Designing a minibinder against Stage II sporulation protein P

The target is Stage II sporulation protein P from Halalkalibacter oceani, possibly just one domain of it, and the binder has 75 residues. All structures and binding effects described here come from computation, and none has been measured.

Target sequence: MTRPHYCFCLFMMLAFVALSGCQRENTEEIESISAPAITILHHETDSGEGKKLEQMLEKQKIGVVYAESVEEIAENSIVFSFFDDELDREKTTTTLDGHETARVLFTVTPDSDYYPLLEQIAIEIEERYPGIPRGLILSEEQGLSDEVIYIAVGGPENTAAEKESTIAILSDYFVHYFAE

Starting binder: MSDEPKHLRLRIYLANGDEAVHVFRGPANVSVDGVEVEILGDDVVVVRLDDGERTRTVYLDDDVVIERVEVEEIN

The two are predicted to dock like this:
């Protein structure tokens, strides 16, 4: 009874048992790791639309990562970068079932392999939500990457609710697109 | 002729070398026949379908210059 052994060892043994409980978290990380299907690349002018789309996609169980830099882009993912457009409300807004809703613009370089995908997106969204697609721009503008889809949701005169409605439409598209 | 819904591609070529692409649901009973495309000023393209029953307006940036437009059917 004079050895500190039993008190100290018992607490250490209990700590090991508690740490052993964390094995389930490590196992789940290994089991649940899937390649992200979508990367949202940070853009300095994004007002939060990228984070909102990430949240909606995660809620729908679509693999998505928010990348702060090009080094964080997931391999073989579809890469979006959200930016704010400077166009006025007349050009960035449509009416959908009596509600004003923000339109969406896609921009890629002419050398981008994304053009067929984006045209398909525009076709399917226009079919379901006429007027929501604002267009697809092919541009050689300096600073654009062949590996990134640049996307603008509405403009400075659109409300957060009007933009969120459009982000939900995009999320719903990808739920359909990735359904197996 | 075709019972399937068709889509139209409007391609707008800009003087700076950029292209703007728009897709629309096409006329139910005709191909590109009966589609009218009008350029208003430098930055607005109006597409009229179904003998004017359907109109789609494309807005470009204020400082662009449209060189030419093309309309084609997408299958």
């Amino acid at each position: 009874m004079t050895r500190p052994h039993y008190c100290f060892c018992l607490f250490m043994m209990l700590a090991f048992v508690a740490l052993s409980g964390c094995q389930r978290e490590n196992t789940e990380e290994i089991e649940s790791i899937s390649a992200p299907a979508i990367t949202i690349l940070h853009h300095e002018t994004d007002s939060g639309e990228g984070k909102k789309l990430e949240q909606m996609l995660e809620k729908q169980k679509i693999g998505v990562v928010y990348a702060e830099s090009v080094e964080e882009i997931a391999e073989n993912s579809i890469v979006f970068s959200f930016f704010d457009d400077e166009l006025d409300r007349e050009k960035t807004t449509t009416t959908l079932d009596g509600h004003e809703t923000a339109r969406v613009l896609f921009t890629v370089t002419p050398d981008s392999d994304y053009y067929p995908l984006l045209e398909q997106i525009a076709i399917e969204i226009e079919e379901r939500y006429p007027g929501i697609p604002r267009g697809l721009i092919l541009s050689e503008e300096q600073g654009l990457s062949d590996e990134v889809i640049y996307i603008a949701v509405g403009g400075p005169e659109n409300t957060a609710a009007e933009k969120e409605s459009t982000i939900a439409i995009l999320s719903d598209y990808f739920v359909h697109y990735f359904a197996e | 002729m075709s019972d399937e819904p068709k889509h139209l591609r409007l391609r707008i070529y800009l003087a700076n070398g950029d292209e703007a692409v728009h897709v629309f649901r096409g006329p139910a009973n005709v191909s590109v026949d009966g589609v009218e495309v009008e350029i208003l000023g430098d930055d607005v393209v109006v597409v009229r379908l179904d003998d004017g029953e359907r109109t789609r307006t494309v807005y470009l940036d204020d400082d662009v210059v449209i060189e030419r437009v093309e309309v084609e059917e997408i299958n």

The site includes a target strand running from G135 to S139, a helix carrying Y115, E119, A122, I123, E126 and E127, and a stretch from D85 to K91. L105 and R134 also belong to it. Below, residues numbered up to 75 are the binder's, and higher numbers are the target's.

In the starting model, the binder's second strand pairs with the target strand through backbone hydrogen bonds, E19 to L138 and V21 to L136. Binder H7 and V23 rest against the helix, while R9, R25 and R56 form salt bridges with its glutamates. Each mutant is built on the current lead, the best design so far, and compared with it.

Mutant 1. How would binding shift if the binder took on E19G/D61P? Prediction: it would likely weaken sharply. E19 lies against target L138 and pairs with its backbone, whereas D61, in a loop, only grazes L87 and K91. The mutant cannot be placed reliably on the target, so its contacts are unknown. Glycine may loosen the pairing strand, though proline could also distort the loop.

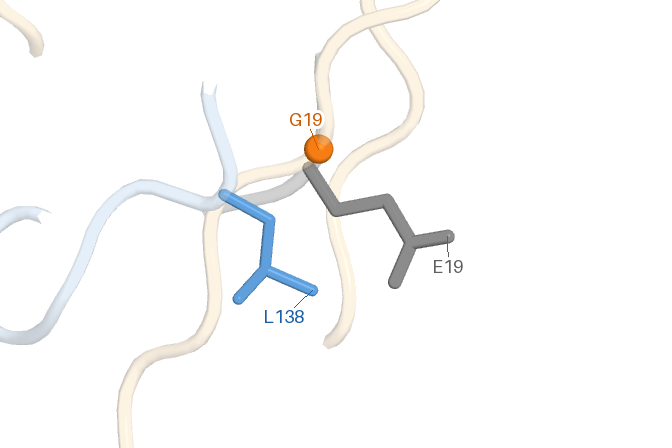
E19G is shown with target L138, with the old side chain gray, the new one orange and target residues blue, as in every close-up. Each close-up shows one of several predicted models, with close polar atoms joined by dashes; the text counts only contacts that most of the models share.

Mutant 2. Does R9L/H22N/L60A bind better than the current lead? Prediction: no, binding declines. On the first strand, leucine cannot replace the salt bridge from R9 to target E119. N22 gives up histidine's packing on G135, and A60 lacks the backbone hydrogen bond that L60 makes to K91. Any of these losses could contribute.

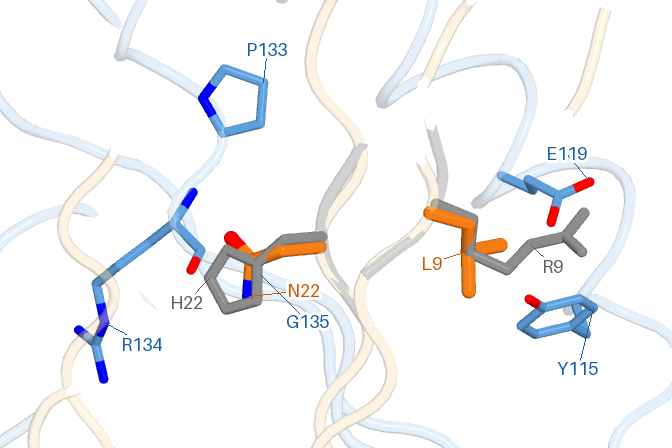
H22N and R9L are shown with target Y115, E119, P133, R134 and G135.

Mutant 3. What is the expected effect of E19Q/A20F/D62Y? Prediction: it enhances binding, and all three edits enter the current lead. Q19 keeps the backbone pairing and side-chain contact with target L138. Where A20 scarcely reaches the target, F20 spreads across L105, G135 and I137. In the loop, Y62 trades a salt bridge with K91 for packing on I137, D61 settles against L87, and L60 loses its hydrogen bond. Covering more nonpolar surface is a plausible reason for the gain, but no edit can be credited alone.

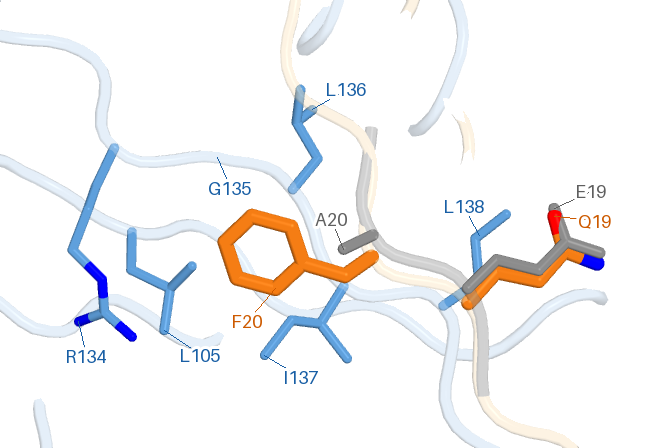
A20F and E19Q are shown with target L105, R134, G135, L136, I137 and L138.

Mutant 4. Is Q19K/F20I/R56L/Y59Q harmful or helpful to the complex? Prediction: very harmful. K19 retains the backbone pairing but no longer leans on target L138, and I20 hardly reaches the patch that phenylalanine covers. On the fifth strand, L56 loses the salt bridge to E126 and Q59 only brushes K91. Binder H22 gains contact with R134 while V23 leaves A122. The strands still pair, which suggests that backbone bonds need side-chain support.

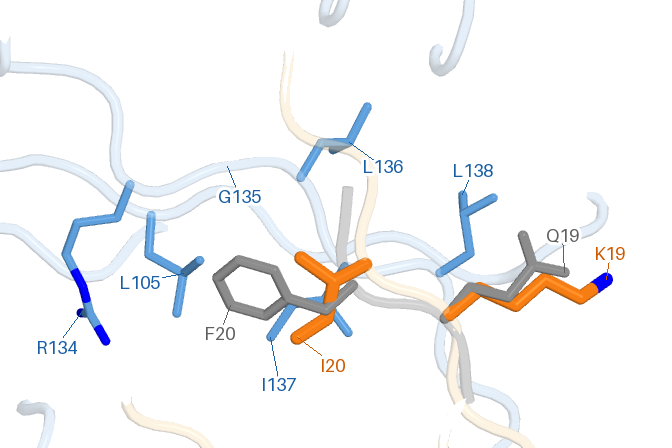
F20I and Q19K are shown with target L105, R134, G135, L136, I137 and L138.

Mutant 5. What would R9I/R11N/D43K/L60Y do to binding? Prediction: it would probably weaken greatly. No dependable arrangement of the complex emerges. In the current lead, R9 bridges to target E119, while R11, D43 and L60 make only glancing contacts. Isoleucine removes that charge pair, and K43 could put a positive charge near target K91, but both explanations are inferences.

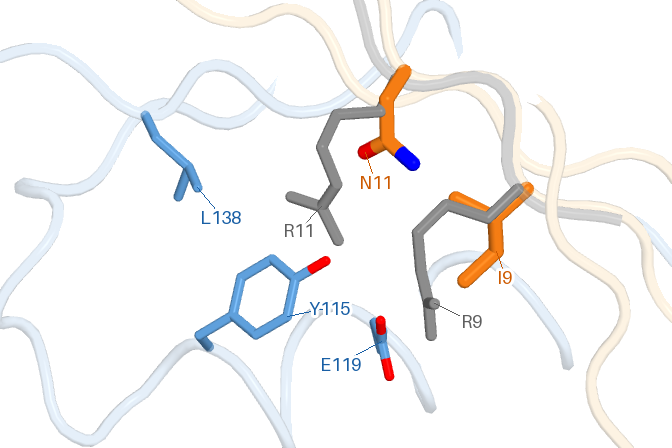
R9I and R11N are shown with target Y115, E119 and L138.

Mutant 6. Does F20L/D61E improve on the current lead? Prediction: no, binding falls off. L20 keeps contact with target G135 but lets go of L105 and I137. E61 preserves aspartate's charge, yet loses its packing on L87 and its salt bridge with K91. Binder D18 picks up I137, while V23, R56 and Y59 each lose a contact. Even these conservative edits appear to disturb the fit.

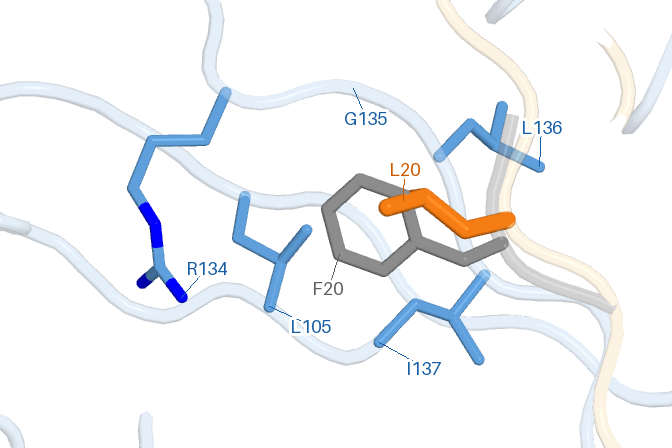
F20L is shown with target L105, R134, G135, L136 and I137.

Mutant 7. What should we expect from Q19H/F24E/R25L/L60E? Prediction: much weaker binding. H19 keeps glutamine's contacts with target L138. E24 brings a negative charge close to target E126, which F24 merely grazes. L25 exchanges the salt bridge with E127 for packing on E126 and E127, E60 makes little contact, and V23 slips off A122. Repulsion at position 24 is a reasonable suspect among the four edits.

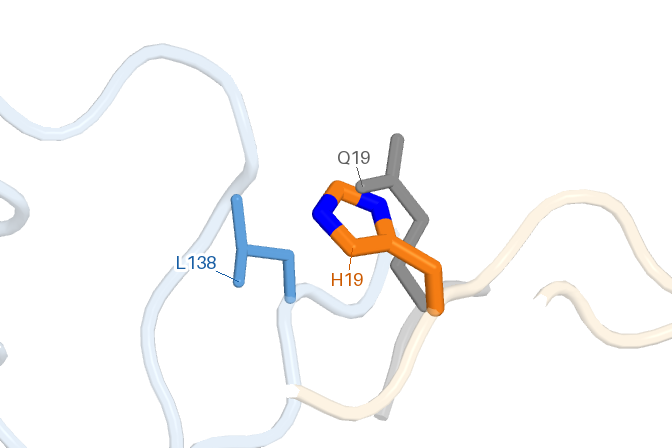
Q19H is shown with target L138.

Mutant 8. Does F20Y/V21G help or harm the complex? Prediction: it harms it severely. Of phenylalanine's partners, Y20 holds only target I137. G21 still bonds to the L136 backbone, but has no side chain to fill valine's place against Y115 and L136. V23 also loses A122, and new salt bridges from D43 to K91 and D61 to R134 apparently cannot compensate. The pairing strand seems to depend on close nonpolar packing.

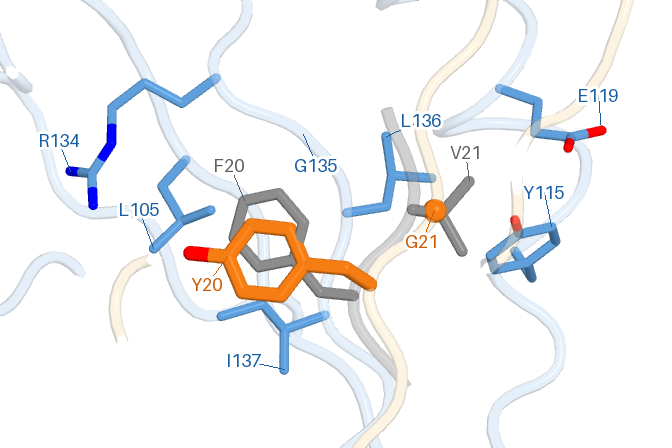
F20Y and V21G are shown with target L105, Y115, E119, R134, G135, L136 and I137.

Mutant 9. How would binding respond to R56Y/Y59I? Prediction: it would likely weaken. Both edits sit on the fifth strand. I59 rests against target K91 as tyrosine does, but Y56 makes no lasting contact in place of the salt bridge to E126. That is the visible loss, although the change of shape at position 59 may matter too.

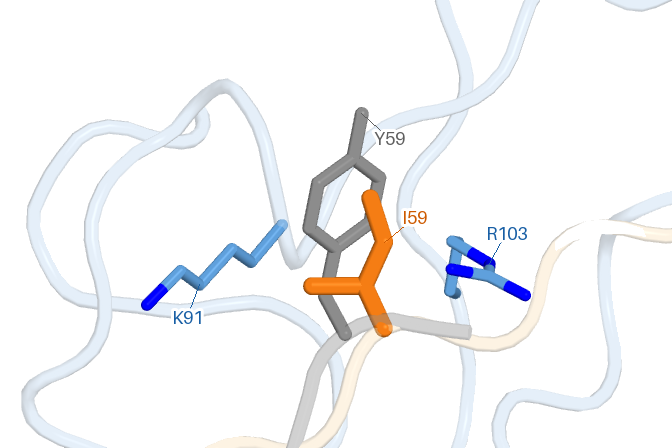
Y59I is shown with target K91 and R103.

Mutant 10. Is binding improved in the F20L/R56Y/L60Y/I74A version? Prediction: no, it declines. L20 only skims the target strand, Y56 has no salt bridge to E126, and Y60 loses leucine's faint contacts. Near the binder's C-terminus, A74 no longer reaches I123. H22 gains R134 as V23 loses A122. The smaller side chains at 20 and 74 probably leave nonpolar surface uncovered.

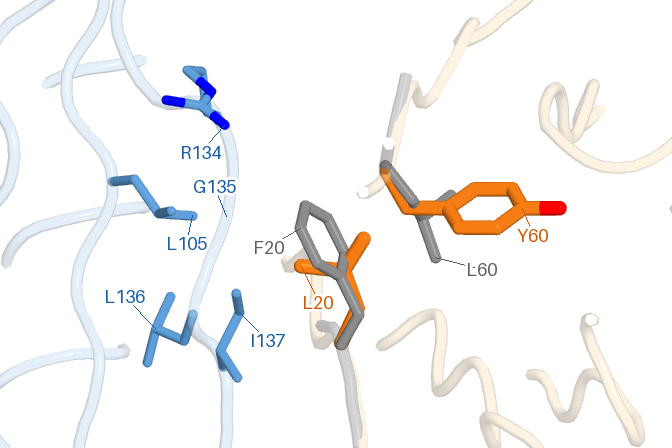
F20L and L60Y are shown with target L105, R134, G135, L136 and I137.

Mutant 11. What effect is expected from Q19G/R56P? Prediction: a steep drop in binding. G19 preserves the backbone bond to target L138 but loses the side-chain packing, and P56 loses the salt bridge to E126. Glycine is very flexible and proline lacks a backbone NH, so both may also destabilize their strands.

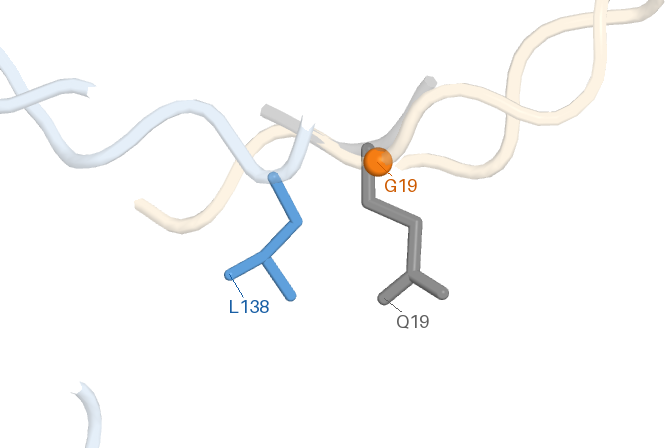
Q19G is shown with target L138.

Mutant 12. Is V21D/F24Y good or bad for the complex? Prediction: very bad. The mutant has no trustworthy docked position. V21 normally nestles against target Y115 and L136, where burying aspartate's charge would likely be costly. F24 has little target contact, so its added hydroxyl seems the lesser suspect.

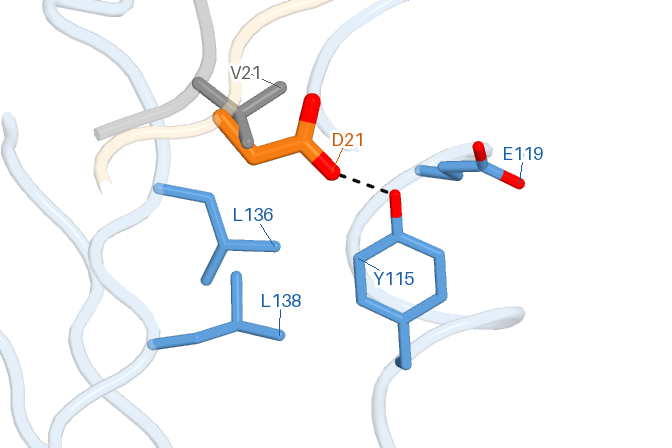
V21D is shown with target Y115, E119, L136 and L138.

Mutant 13. How would binding change with R25L/V44E? Prediction: it would probably strengthen, and both edits join the current lead. On the second strand, L25 lies against target E127 in place of arginine's salt bridge. An exposed charge pair can be worth little because it competes with water. Position 44, on the fourth strand, has no persistent target contact before or after, so the contacts do not fully explain the gain. R25L also appears in mutant 7, whose predicted decline may therefore stem from its other edits.

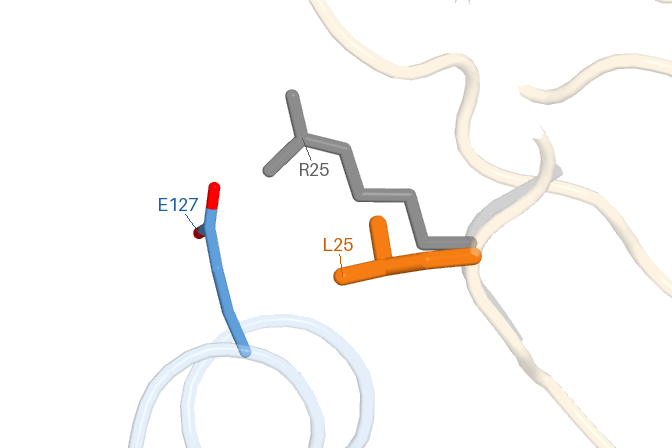
R25L is shown with target E127.

Mutant 14. Does F24P/L60I/D61S outdo the current lead? Prediction: no, binding declines steeply. P24 gains packing on target I123 and E126, but proline may distort the pairing strand. I60 drifts out of contact, and S61 loses aspartate's hold on L87 and K91. Elsewhere, R9 gains a hydrogen bond to Y115 and D18 meets I137, while F20 leaves G135, R56 leaves E126 and Y59 leaves K91. New contacts evidently need not mean a better fit.

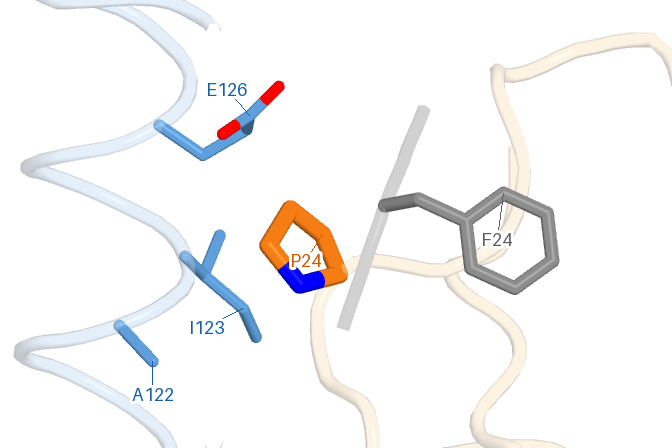
F24P is shown with target A122, I123 and E126.

Mutant 15. What is the expected effect of H7K/N16S/H22Y/I74L? Prediction: it enhances binding, and all four edits are kept. K7 lies on target I123 as histidine does, and its positive charge may suit this acidic helix. L74 shifts from I123 to E119, while L25 gains I123. Y22 loses histidine's hydrogen bond to the R134 backbone, and loop position 16 stays out of contact. Salt bridges form from D43 to K91 and D61 to R134, while R56 releases E126, D61 leaves L87 and Y62 leaves I137. With so much rearranged, no single cause stands out.

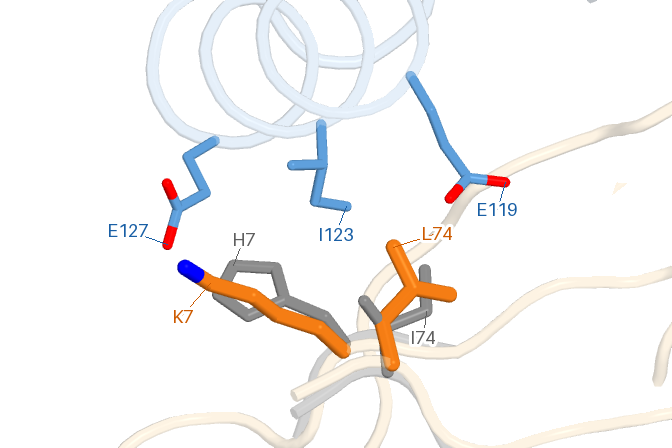
H7K and I74L are shown with target E119, I123 and E127.

The best design overall is mutant 15, which carries H7K/N16S/E19Q/A20F/H22Y/R25L/V44E/D62Y/I74L. It is predicted to bind far better than the starting binder, and its interface is modelled with confidence.

Final binder: MSDEPKKLRLRIYLASGDQFVYVFLGPANVSVDGVEVEILGDDEVVVRLDDGERTRTVYLDYDVVIERVEVEELN

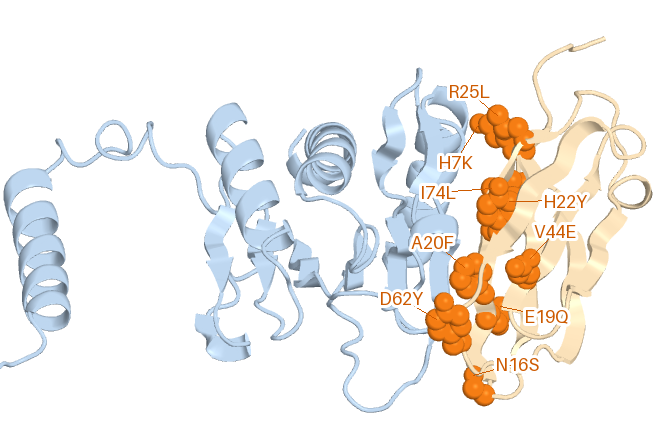
The whole final complex is shown with the target pale blue, the binder pale orange and side chains that differ from the start as orange spheres.

What does this target want from a binder? Every mutant combines edits, so individual preferences remain inferences. The predictions favor a strand paired with target L136 and L138 and supported by its side chains: glutamine at 19 against L138, phenylalanine at 20 over L105, G135 and I137, and valine at 21 against Y115 and L136. Binder D18 extends this edge with a hydrogen bond to S139.

Along the target helix, the predictions favor nonpolar packing from V23, L25 and L74, with K7 on I123 and R9 bridging to E119. Every mutant that replaces R56 fares worse, although the final design does without its salt bridge. On the other flank, the favored arrangement has aspartates at 43 and 61 pairing with target K91 and R134, Y59 against K91, and Y62 packing on L87 and hydrogen bonding to D88.

The predictions argue against glycine or proline in the pairing strand, a charge at 21, an acid at 24 beside target E126, and replacing F20 with leucine, isoleucine or tyrosine.